# Reshaping a nanobody against a bacterial four-helix bundle protein

The starting design was a 112-residue nanobody, modelled with its CDR loops and part of its framework lying against a bacterial four-helix bundle protein.

Target sequence: MFEIKDLRIYQKSLSLVKEVYILIKNNYKLSKDYSLCDQIKRASISVPANISEGFFRSKKSTKNYLEISSGSSNEVVTHLKVIFLVYEINTDKLQEEYIILGKQINAFSSKF

Starting nanobody: EVQLVESGGGLVQAGGSLRLSCVASGIDVDDHFMAWYRQPPGNERDWVATILGDWIEYADSVKGRFTVSRDNAKNTLYLQMNSLEPEDTATYYCWDNLSRIWGQGTLVTVSS

The predicted pose of the binder on its target:
Amino acid sequence: MFEIKDLRIYQKSLSLVKEVYILIKNNYKLSKDYSLCDQIKRASISVPANISEGFFRSKKSTKNYLEISSGSSNEVVTHLKVIFLVYEINTDKLQEEYIILGKQINAFSSKF
Amino acid sequence: EVQLVESGGGLVQAGGSLRLSCVASGIDVDDHFMAWYRQPPGNERDWVATILGDWIEYADSVKGRFTVSRDNAKNTLYLQMNSLEPEDTATYYCWDNLSRIWGQGTLVTVSS
């Protein structure tokens, strides 16, 4: 049976959640900003959660959840920019990964 | 009540082609996540292909040889099978993910 784990954007979104957690774990001053860390973690987890929630539903419902997921990907990009500005931590690669993911989710949603 | 009725199976020589149909009632084939599965004699059901909106995925074993399509006016899902091999011998089933309903199946036998 084809399952959510076989969907490439789902797997990518999970791997990027891991990268957000590693970013926080590896940067002590950032890790103590509990409010910002909570917000970026929630946004990052929301990406795969909404892909999973929309997966294999009706065409319209799937599209709606994927659009929400793409919005969450863009939200993570904003949090990563804040992390760069406030803590001077280089987040360029992770920002680009989330921008690409958001575009991929949008392209996928347009099929519905 | 959801009902899926497969047809178009039969005996065909290796290298030949068949087109299977799945006529649906109680659902709109354009709006649902649907799939083709097959069950070789004495074996478990294997995933063949999945369709939702314009998104289509194929199992590696059939990619390039099988094509899924649908006719919304007839509320029918199709599986065009080309370059058939003896290993394609199976009962083919249509599946609707949302209702979790299978069709009764249609037998395809590919002879050497």

Residues are numbered sequentially along each chain, not by an antibody scheme. All structures were computer models, and every effect on binding was predicted from them rather than measured.

In CDR1, Asp30 formed a salt bridge with the target's Lys59, Asp31 hydrogen-bonded to that lysine's backbone, and Phe33 lay against the target's Phe56, as did Asn97 of CDR3. From CDR2, Leu52, Asp54 and Trp55 covered the target's C-terminal end, with Trp55 also reaching target Phe2 and Phe56. Framework residues Tyr37 and Trp47 rested on the target's Met1 and Phe2, respectively.

Each design was compared with the parent sequence, meaning the best found up to that point. Headings name substitutions in the nanobody.

## Threonine in place of Asp31, methionine in place of Phe33

Asp31 had touched the target's Ser58 and bonded to the Lys59 backbone, while Phe33 met target Phe56. The design ranked worse and could not be placed reliably on the target. A charge and an aromatic ring had gone together, so either loss could have been responsible.

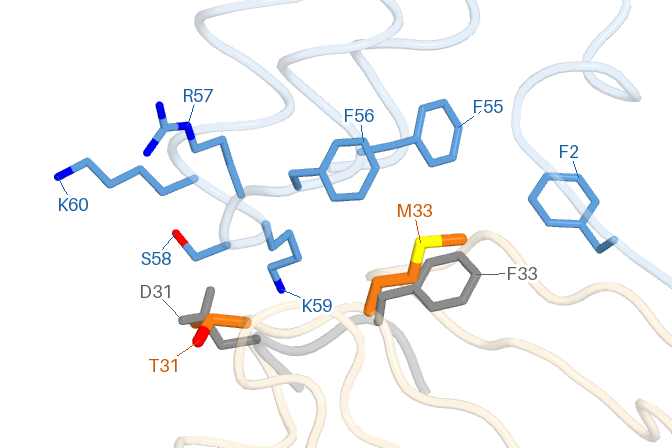
Threonine in place of Asp31 and methionine in place of Phe33 near target Phe56, Ser58 and Lys59, with old side chains gray, new ones orange and target residues blue. Here and below, any dashes link polar atoms that lie close in one sampled model; only those that persist from model to model count as bonds in the text.

## Tyrosine in place of Phe33, valine in place of Leu52

Phe33 had contacted only target Phe56, and Leu52 had leaned on target Lys59, Thr62 and Phe112. This pair gave a better predicted binder and became the parent sequence.

Tyr33 spread across the target's Phe55, Phe56 and Arg57, hydrogen-bonding to Thr62 and the Phe56 backbone. Val52 kept target Lys59 and Phe112 but left Thr62. The shorter side chain may have made room for the tyrosine, though neither substitution was tested alone.

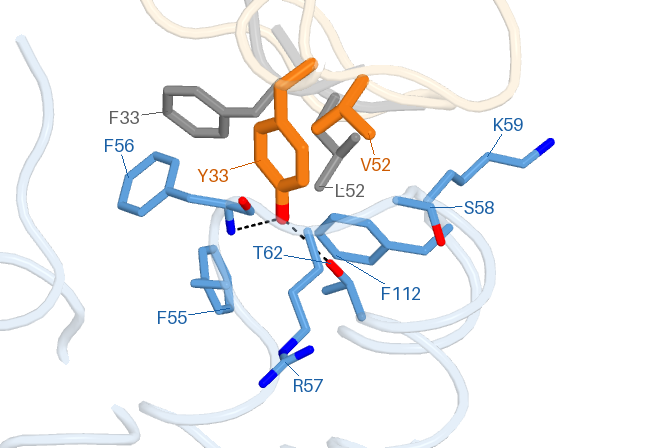
Tyrosine in place of Phe33 and valine in place of Leu52, with target Phe56, Thr62 and Phe112.

## Lysine in place of Tyr33

Tyr33 had combined ring packing on the target's Phe55–Arg57 loop with hydrogen bonding. With lysine, the design ranked far worse and had no dependable binding mode. A flexible, charged chain probably could not replace a flat ring among the target's phenylalanines.

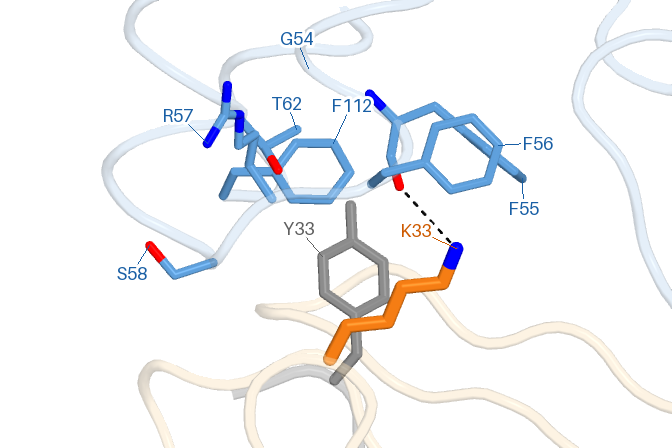
Lysine in place of Tyr33, with target Phe55, Phe56 and Thr62.

## Tyrosine in place of Asp31, valine in place of Tyr33

In the parent sequence, Asp31 bonded to the backbone of target Lys59 and Lys60, and Tyr33 covered the adjacent loop. The result was a far poorer predicted binder whose position was uncertain. Valine may have been too short to span the loop, but the bulky, uncharged Tyr31 could also have contributed.

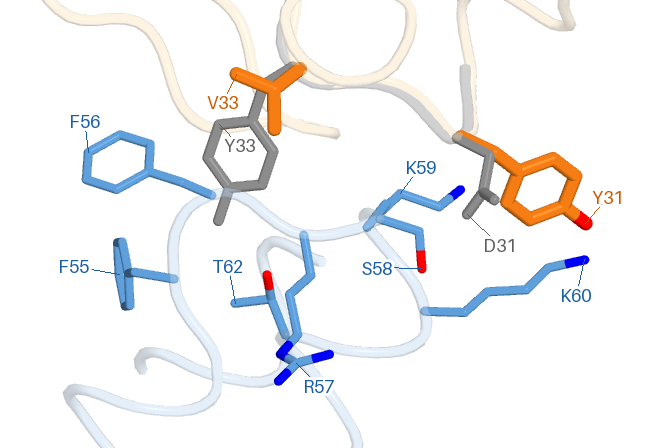
Tyrosine in place of Asp31 and valine in place of Tyr33, overlaid on the earlier pose beside target Phe56, Lys59 and Lys60.

## Tryptophan in place of Tyr33, glycine in place of Asn97

Both old residues had hydrogen-bonded to the backbone of target Phe56, and Tyr33 also to Thr62. The design ranked better, and both substitutions were carried forward.

Trp33 packed against the target's Phe55, Phe56, Thr62 and Phe112, with hydrogen bonds to Thr62 and the Arg57 backbone. Gly97 only grazed target Phe56, while the binder's Tyr37 gained a hold on the target's N-terminus. The larger ring plausibly bridged the loop and the C-terminus, with glycine leaving space nearby, but their contributions were not separated.

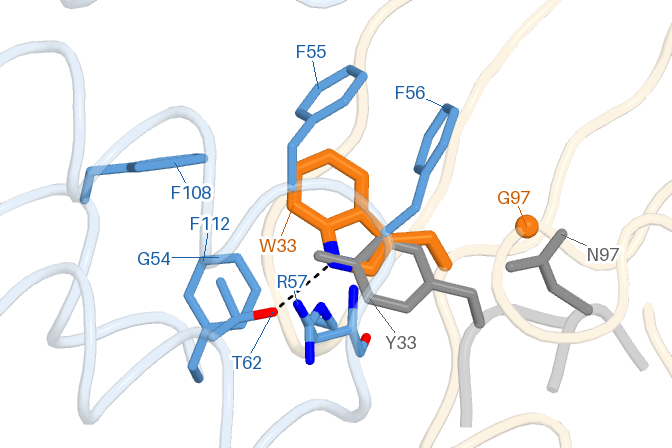
Tryptophan in place of Tyr33 and glycine in place of Asn97, with target Phe55, Phe56, Thr62 and Phe112.

## Phenylalanine in place of Trp55

Trp55 had nestled among the target's Phe2, Leu7, Phe108 and Lys111. Phenylalanine made a poorer predicted binder. It no longer reached target Leu7, and the binder's Tyr37 lost its bond to the target's Phe2 backbone. The smaller ring apparently underfilled this largely hydrophobic patch.

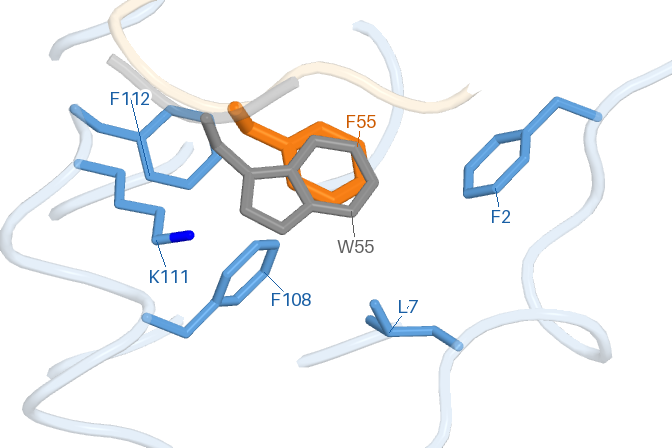
Phenylalanine in place of Trp55, with target Phe2, Leu7, Phe108 and Lys111.

## Tyrosine in place of Trp33, phenylalanine in place of Trp55

Between them, these tryptophans had covered the target's Phe2, Phe55, Phe56, Phe108 and Phe112. The design ranked far worse, and the nanobody shifted. Tyr33 moved to the target's Leu7–Ile9 stretch and Phe108, and the binder's Phe55 to target Ile100, Lys103 and Gln104. Shrinking both rings may have left too little to anchor the original arrangement.

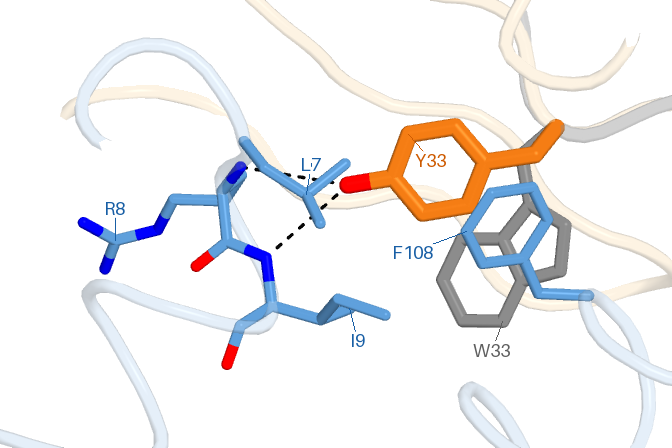
Tyrosine in place of Trp33, with the old binder overlaid on the new pose near target Leu7, Arg8, Ile9 and Phe108.

## Serine in place of Gly97, arginine in place of Leu98

Gly97 had hardly met target Phe56, whereas Leu98 lay on target Arg57. The ranking was essentially unchanged, and the parent sequence stayed. Ser97 packed on target Phe56, but Arg98 only brushed Phe56 and Ser58. A small gain and loss may have cancelled, or neither mattered much.

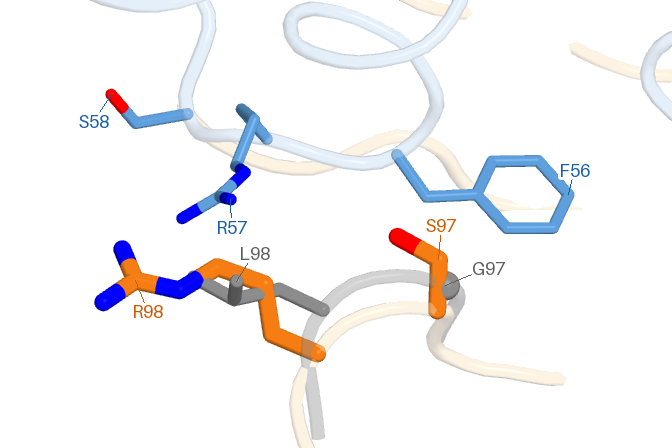
Serine in place of Gly97 and arginine in place of Leu98, with target Phe56, Arg57 and Ser58.

## Arginine in place of Trp33

Trp33 had linked the target's Phe55 and Phe56 with Thr62 and Phe112. Arginine produced a far poorer predicted binder. It engaged only target Phe55, through packing and a backbone hydrogen bond. As with lysine, length and positive charge seemed no substitute for an aromatic surface.

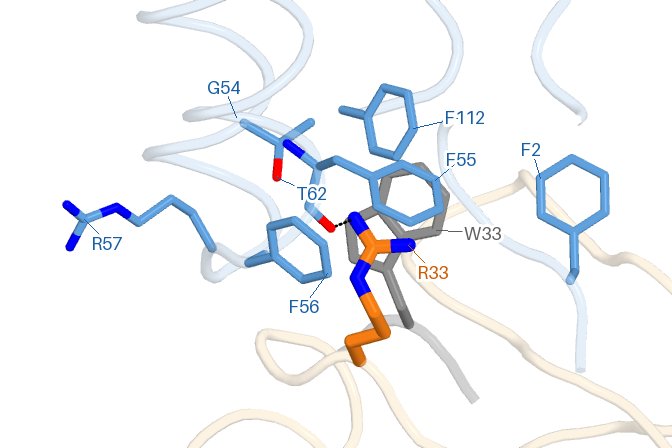
Arginine in place of Trp33, with target Phe55, Phe56, Thr62 and Phe112.

## Asparagine in place of Asp31

Asp31 had paired backbone to backbone with target Lys59. Although similar in shape, asparagine ranked worse. It kept that pairing and bonded further to the same backbone, while the binder's Trp55 lost target Leu7. The local contacts did not explain the decline, but aspartate's negative charge may have suited the nearby target Lys59 and Lys60.

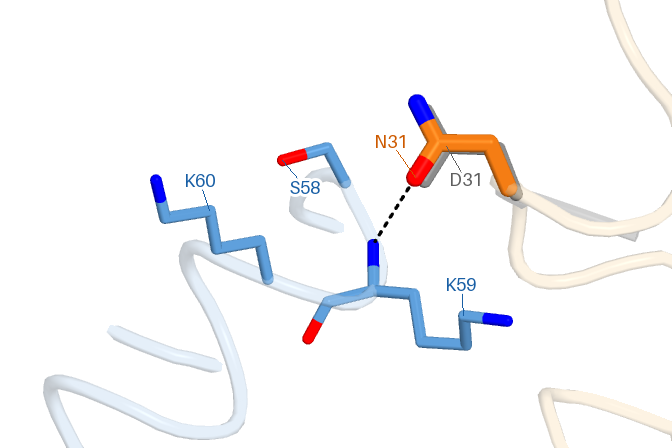
Asparagine in place of Asp31, with target Ser58, Lys59 and Lys60.

## Threonine in place of Val52, glycine in place of Asp54

Val52 had rested on target Phe112, and Asp54 on target Lys111, with which it shared a backbone hydrogen bond. This design ranked far worse. Thr52 still met Phe112, and the binder's Gly54 kept the bond but lost the packing. A hydroxyl beside an aromatic ring, a missing charge near lysine or a looser CDR2 could each have been costly.

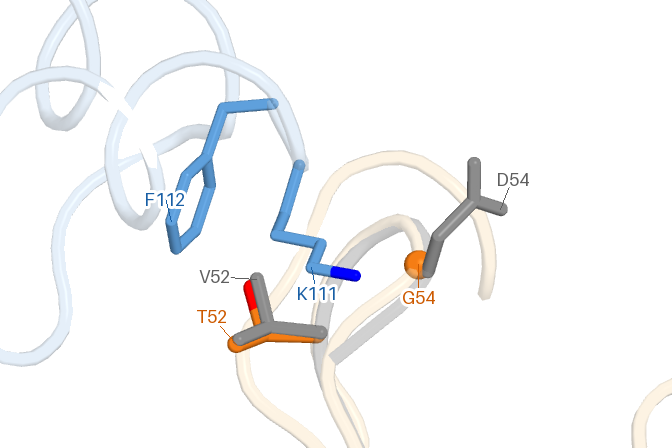
Threonine in place of Val52 and glycine in place of Asp54, with target Lys111 and Phe112.

## Arginine in place of Gly97

Gly97 had made only glancing contact with target Phe56. The arginine design was a far poorer predicted binder. Arg97 reached target Phe55, but the binder's Trp33 and Trp95 both lost target Phe56, and Leu98 lost target Arg57. The long side chain probably crowded the target loop away from its partners.

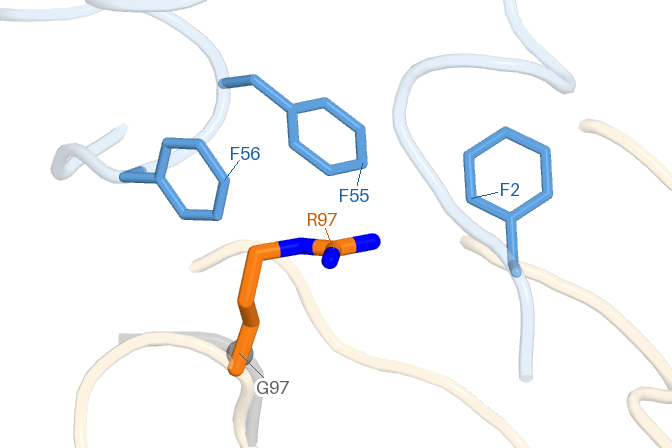
Arginine in place of Gly97, with target Phe2, Phe55 and Phe56.

## Aspartate in place of Trp33, isoleucine in place of Arg100

Trp33 had sat among the target's aromatic residues, while Arg100 just skimmed target Phe56. The pair ranked far worse, with no trustworthy placement. A short acid in that hydrophobic site was the likelier cause, although isoleucine was not tested separately.

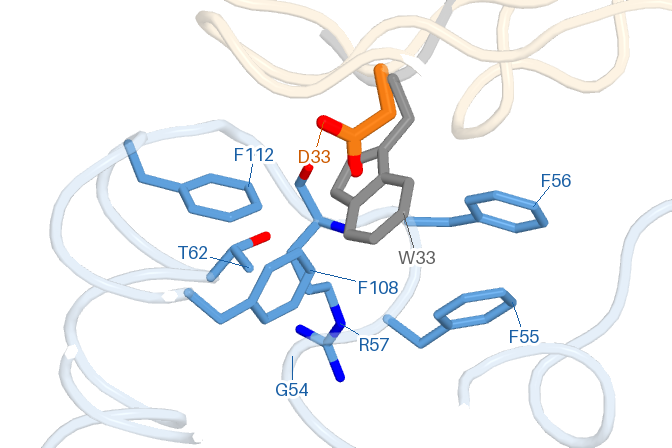
Aspartate in place of Trp33, overlaid on the earlier pose near target Phe55, Phe56 and Phe112.

## Alanine in place of Gly53

Gly53 had lain at the fringe of target Lys59 and Lys111. Adding a methyl group gave a poorer predicted binder, even though Ala53 packed on target Lys59 and Phe112. The contacts offered no explanation; the CDR2 turn may have needed a backbone shape that glycine adopts more easily.

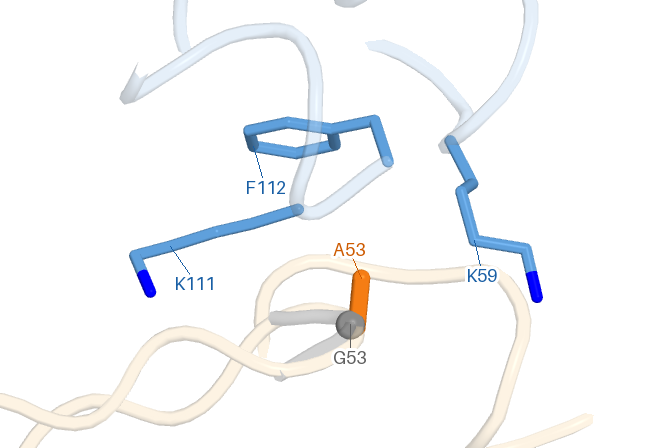
Alanine in place of Gly53, with target Lys59, Lys111 and Phe112.

## Lysine in place of Asp31, glycine in place of Asp54

These aspartates had each bonded through the backbone to a target lysine, Lys59 and Lys111 respectively. The design ranked far worse and found no convincing position. Removing both acids and adding a positive charge plausibly worked against these basic parts of the target.

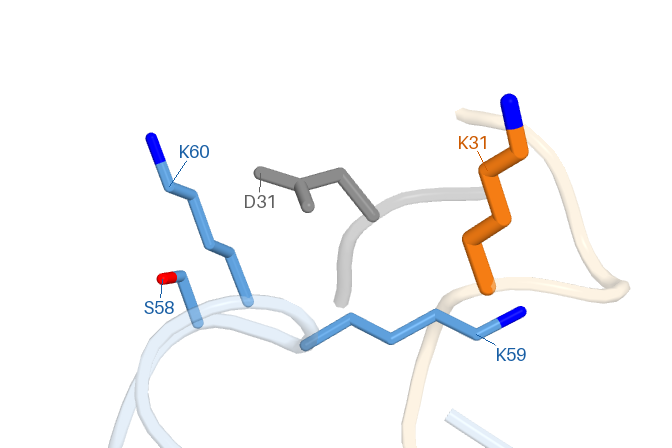
Lysine in place of Asp31, with target Ser58, Lys59 and Lys60.

## Tyrosine in place of Trp33, histidine in place of Arg100

Trp33 had reached from the target loop to Phe112, and Arg100 had only edged target Phe56. A far poorer predicted binder resulted. Tyr33 resumed its earlier contacts without reaching Phe112, His100 made no lasting contact, and the binder's Tyr37 lost the target's N-terminus. This suggested a preference for tryptophan, though the loss of Arg100 may also have mattered.

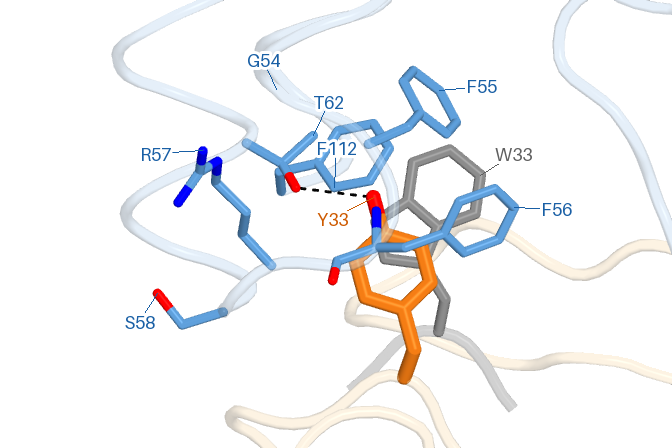
Tyrosine in place of Trp33, with target Phe55, Phe56, Thr62 and Phe112.

## Valine in place of Thr50

Thr50 in CDR2 had scarcely touched target Phe2. Valine ranked better and joined the parent sequence.

Val50 packed against that phenylalanine, and the binder's Asp46 and Trp47 engaged target Met1, although Trp33 lost its bond to the target's Arg57 backbone. Exchanging a hydroxyl for a methyl preserved the shape while probably giving the target's ring a more suitable nonpolar neighbour.

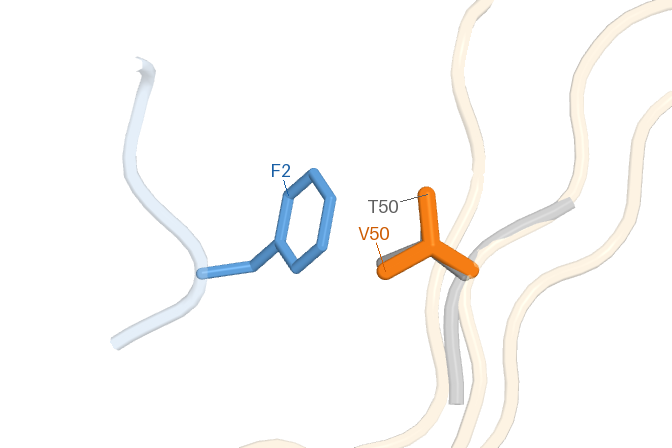
Valine in place of Thr50, with target Phe2.

## Glycine in place of Asp31, tyrosine in place of Leu98

Asp31 had held the backbone of target Lys59, and Leu98 had lain along target Arg57. The design was a poorer predicted binder. Both contacts survived, so they did not account for the result. The lost charge at position 31 was a possible cause, as with asparagine, but tyrosine could not be excluded.

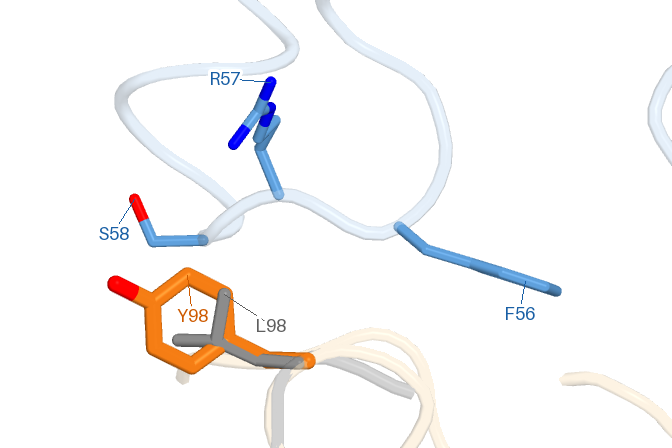
Tyrosine in place of Leu98, with target Phe56, Arg57 and Ser58.

## Tryptophan in place of Asp31, lysine in place of Glu57

Asp31 had bonded to the target's Lys59 backbone, and the binder's Glu57 had formed a salt bridge with target Arg8. This combination ranked far worse, and its placement was unreliable. Lysine facing arginine would be expected to repel, and the bulky, neutral Trp31 may have added to the penalty.

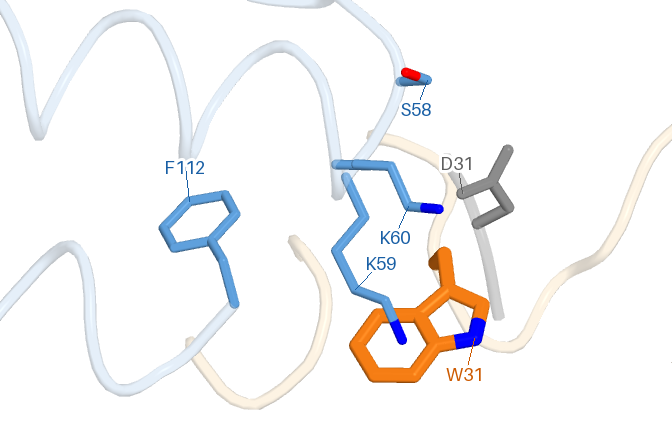
Tryptophan in place of Asp31, overlaid on the earlier pose near target Ser58, Lys59 and Lys60.

## The final design

The best design carried tryptophan in place of Phe33, valine in place of Thr50, valine in place of Leu52 and glycine in place of Asn97. It ranked far better than the start, and its interface was modelled with confidence.

Final nanobody: EVQLVESGGGLVQAGGSLRLSCVASGIDVDDHWMAWYRQPPGNERDWVAVIVGDWIEYADSVKGRFTVSRDNAKNTLYLQMNSLEPEDTATYYCWDGLSRIWGQGTLVTVSS

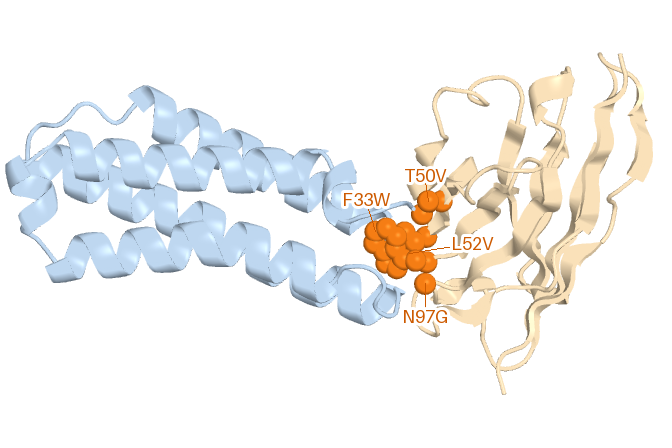
The final complex, with the target pale blue, the nanobody pale orange and side chains that differ from the start as orange spheres.

## What this target wants from a binder

The predictions favored large aromatic side chains against the target's phenylalanines. The binder's Trp33 covered target Phe55, Phe56, Phe108 and Phe112 and hydrogen-bonded to Thr62, while Trp55 filled the patch around target Phe2, Leu7, Phe108 and Lys111. Compact hydrophobic residues suited the margins, with Val50 on target Phe2 and Val52 on target Phe112. Framework residues Tyr37, Asp46, Trp47 and Trp102 held the target's N-terminus.

Around this core, the models favored keeping acids near the target's basic residues: Asp30 and Asp31 by Lys59, Asp54 by Lys111 and Glu57 by Arg8. Of these, only Asp31 was tested alone. Glycine was preferred at binder position 53, and a small residue at 97.

The predictions argued against charged residues at binder position 33, smaller rings at 33 or 55, arginine at 97 and any tested replacement for Asp31. An added contact was not enough in itself, as Asn31 and Ala53 each gained one and still ranked worse.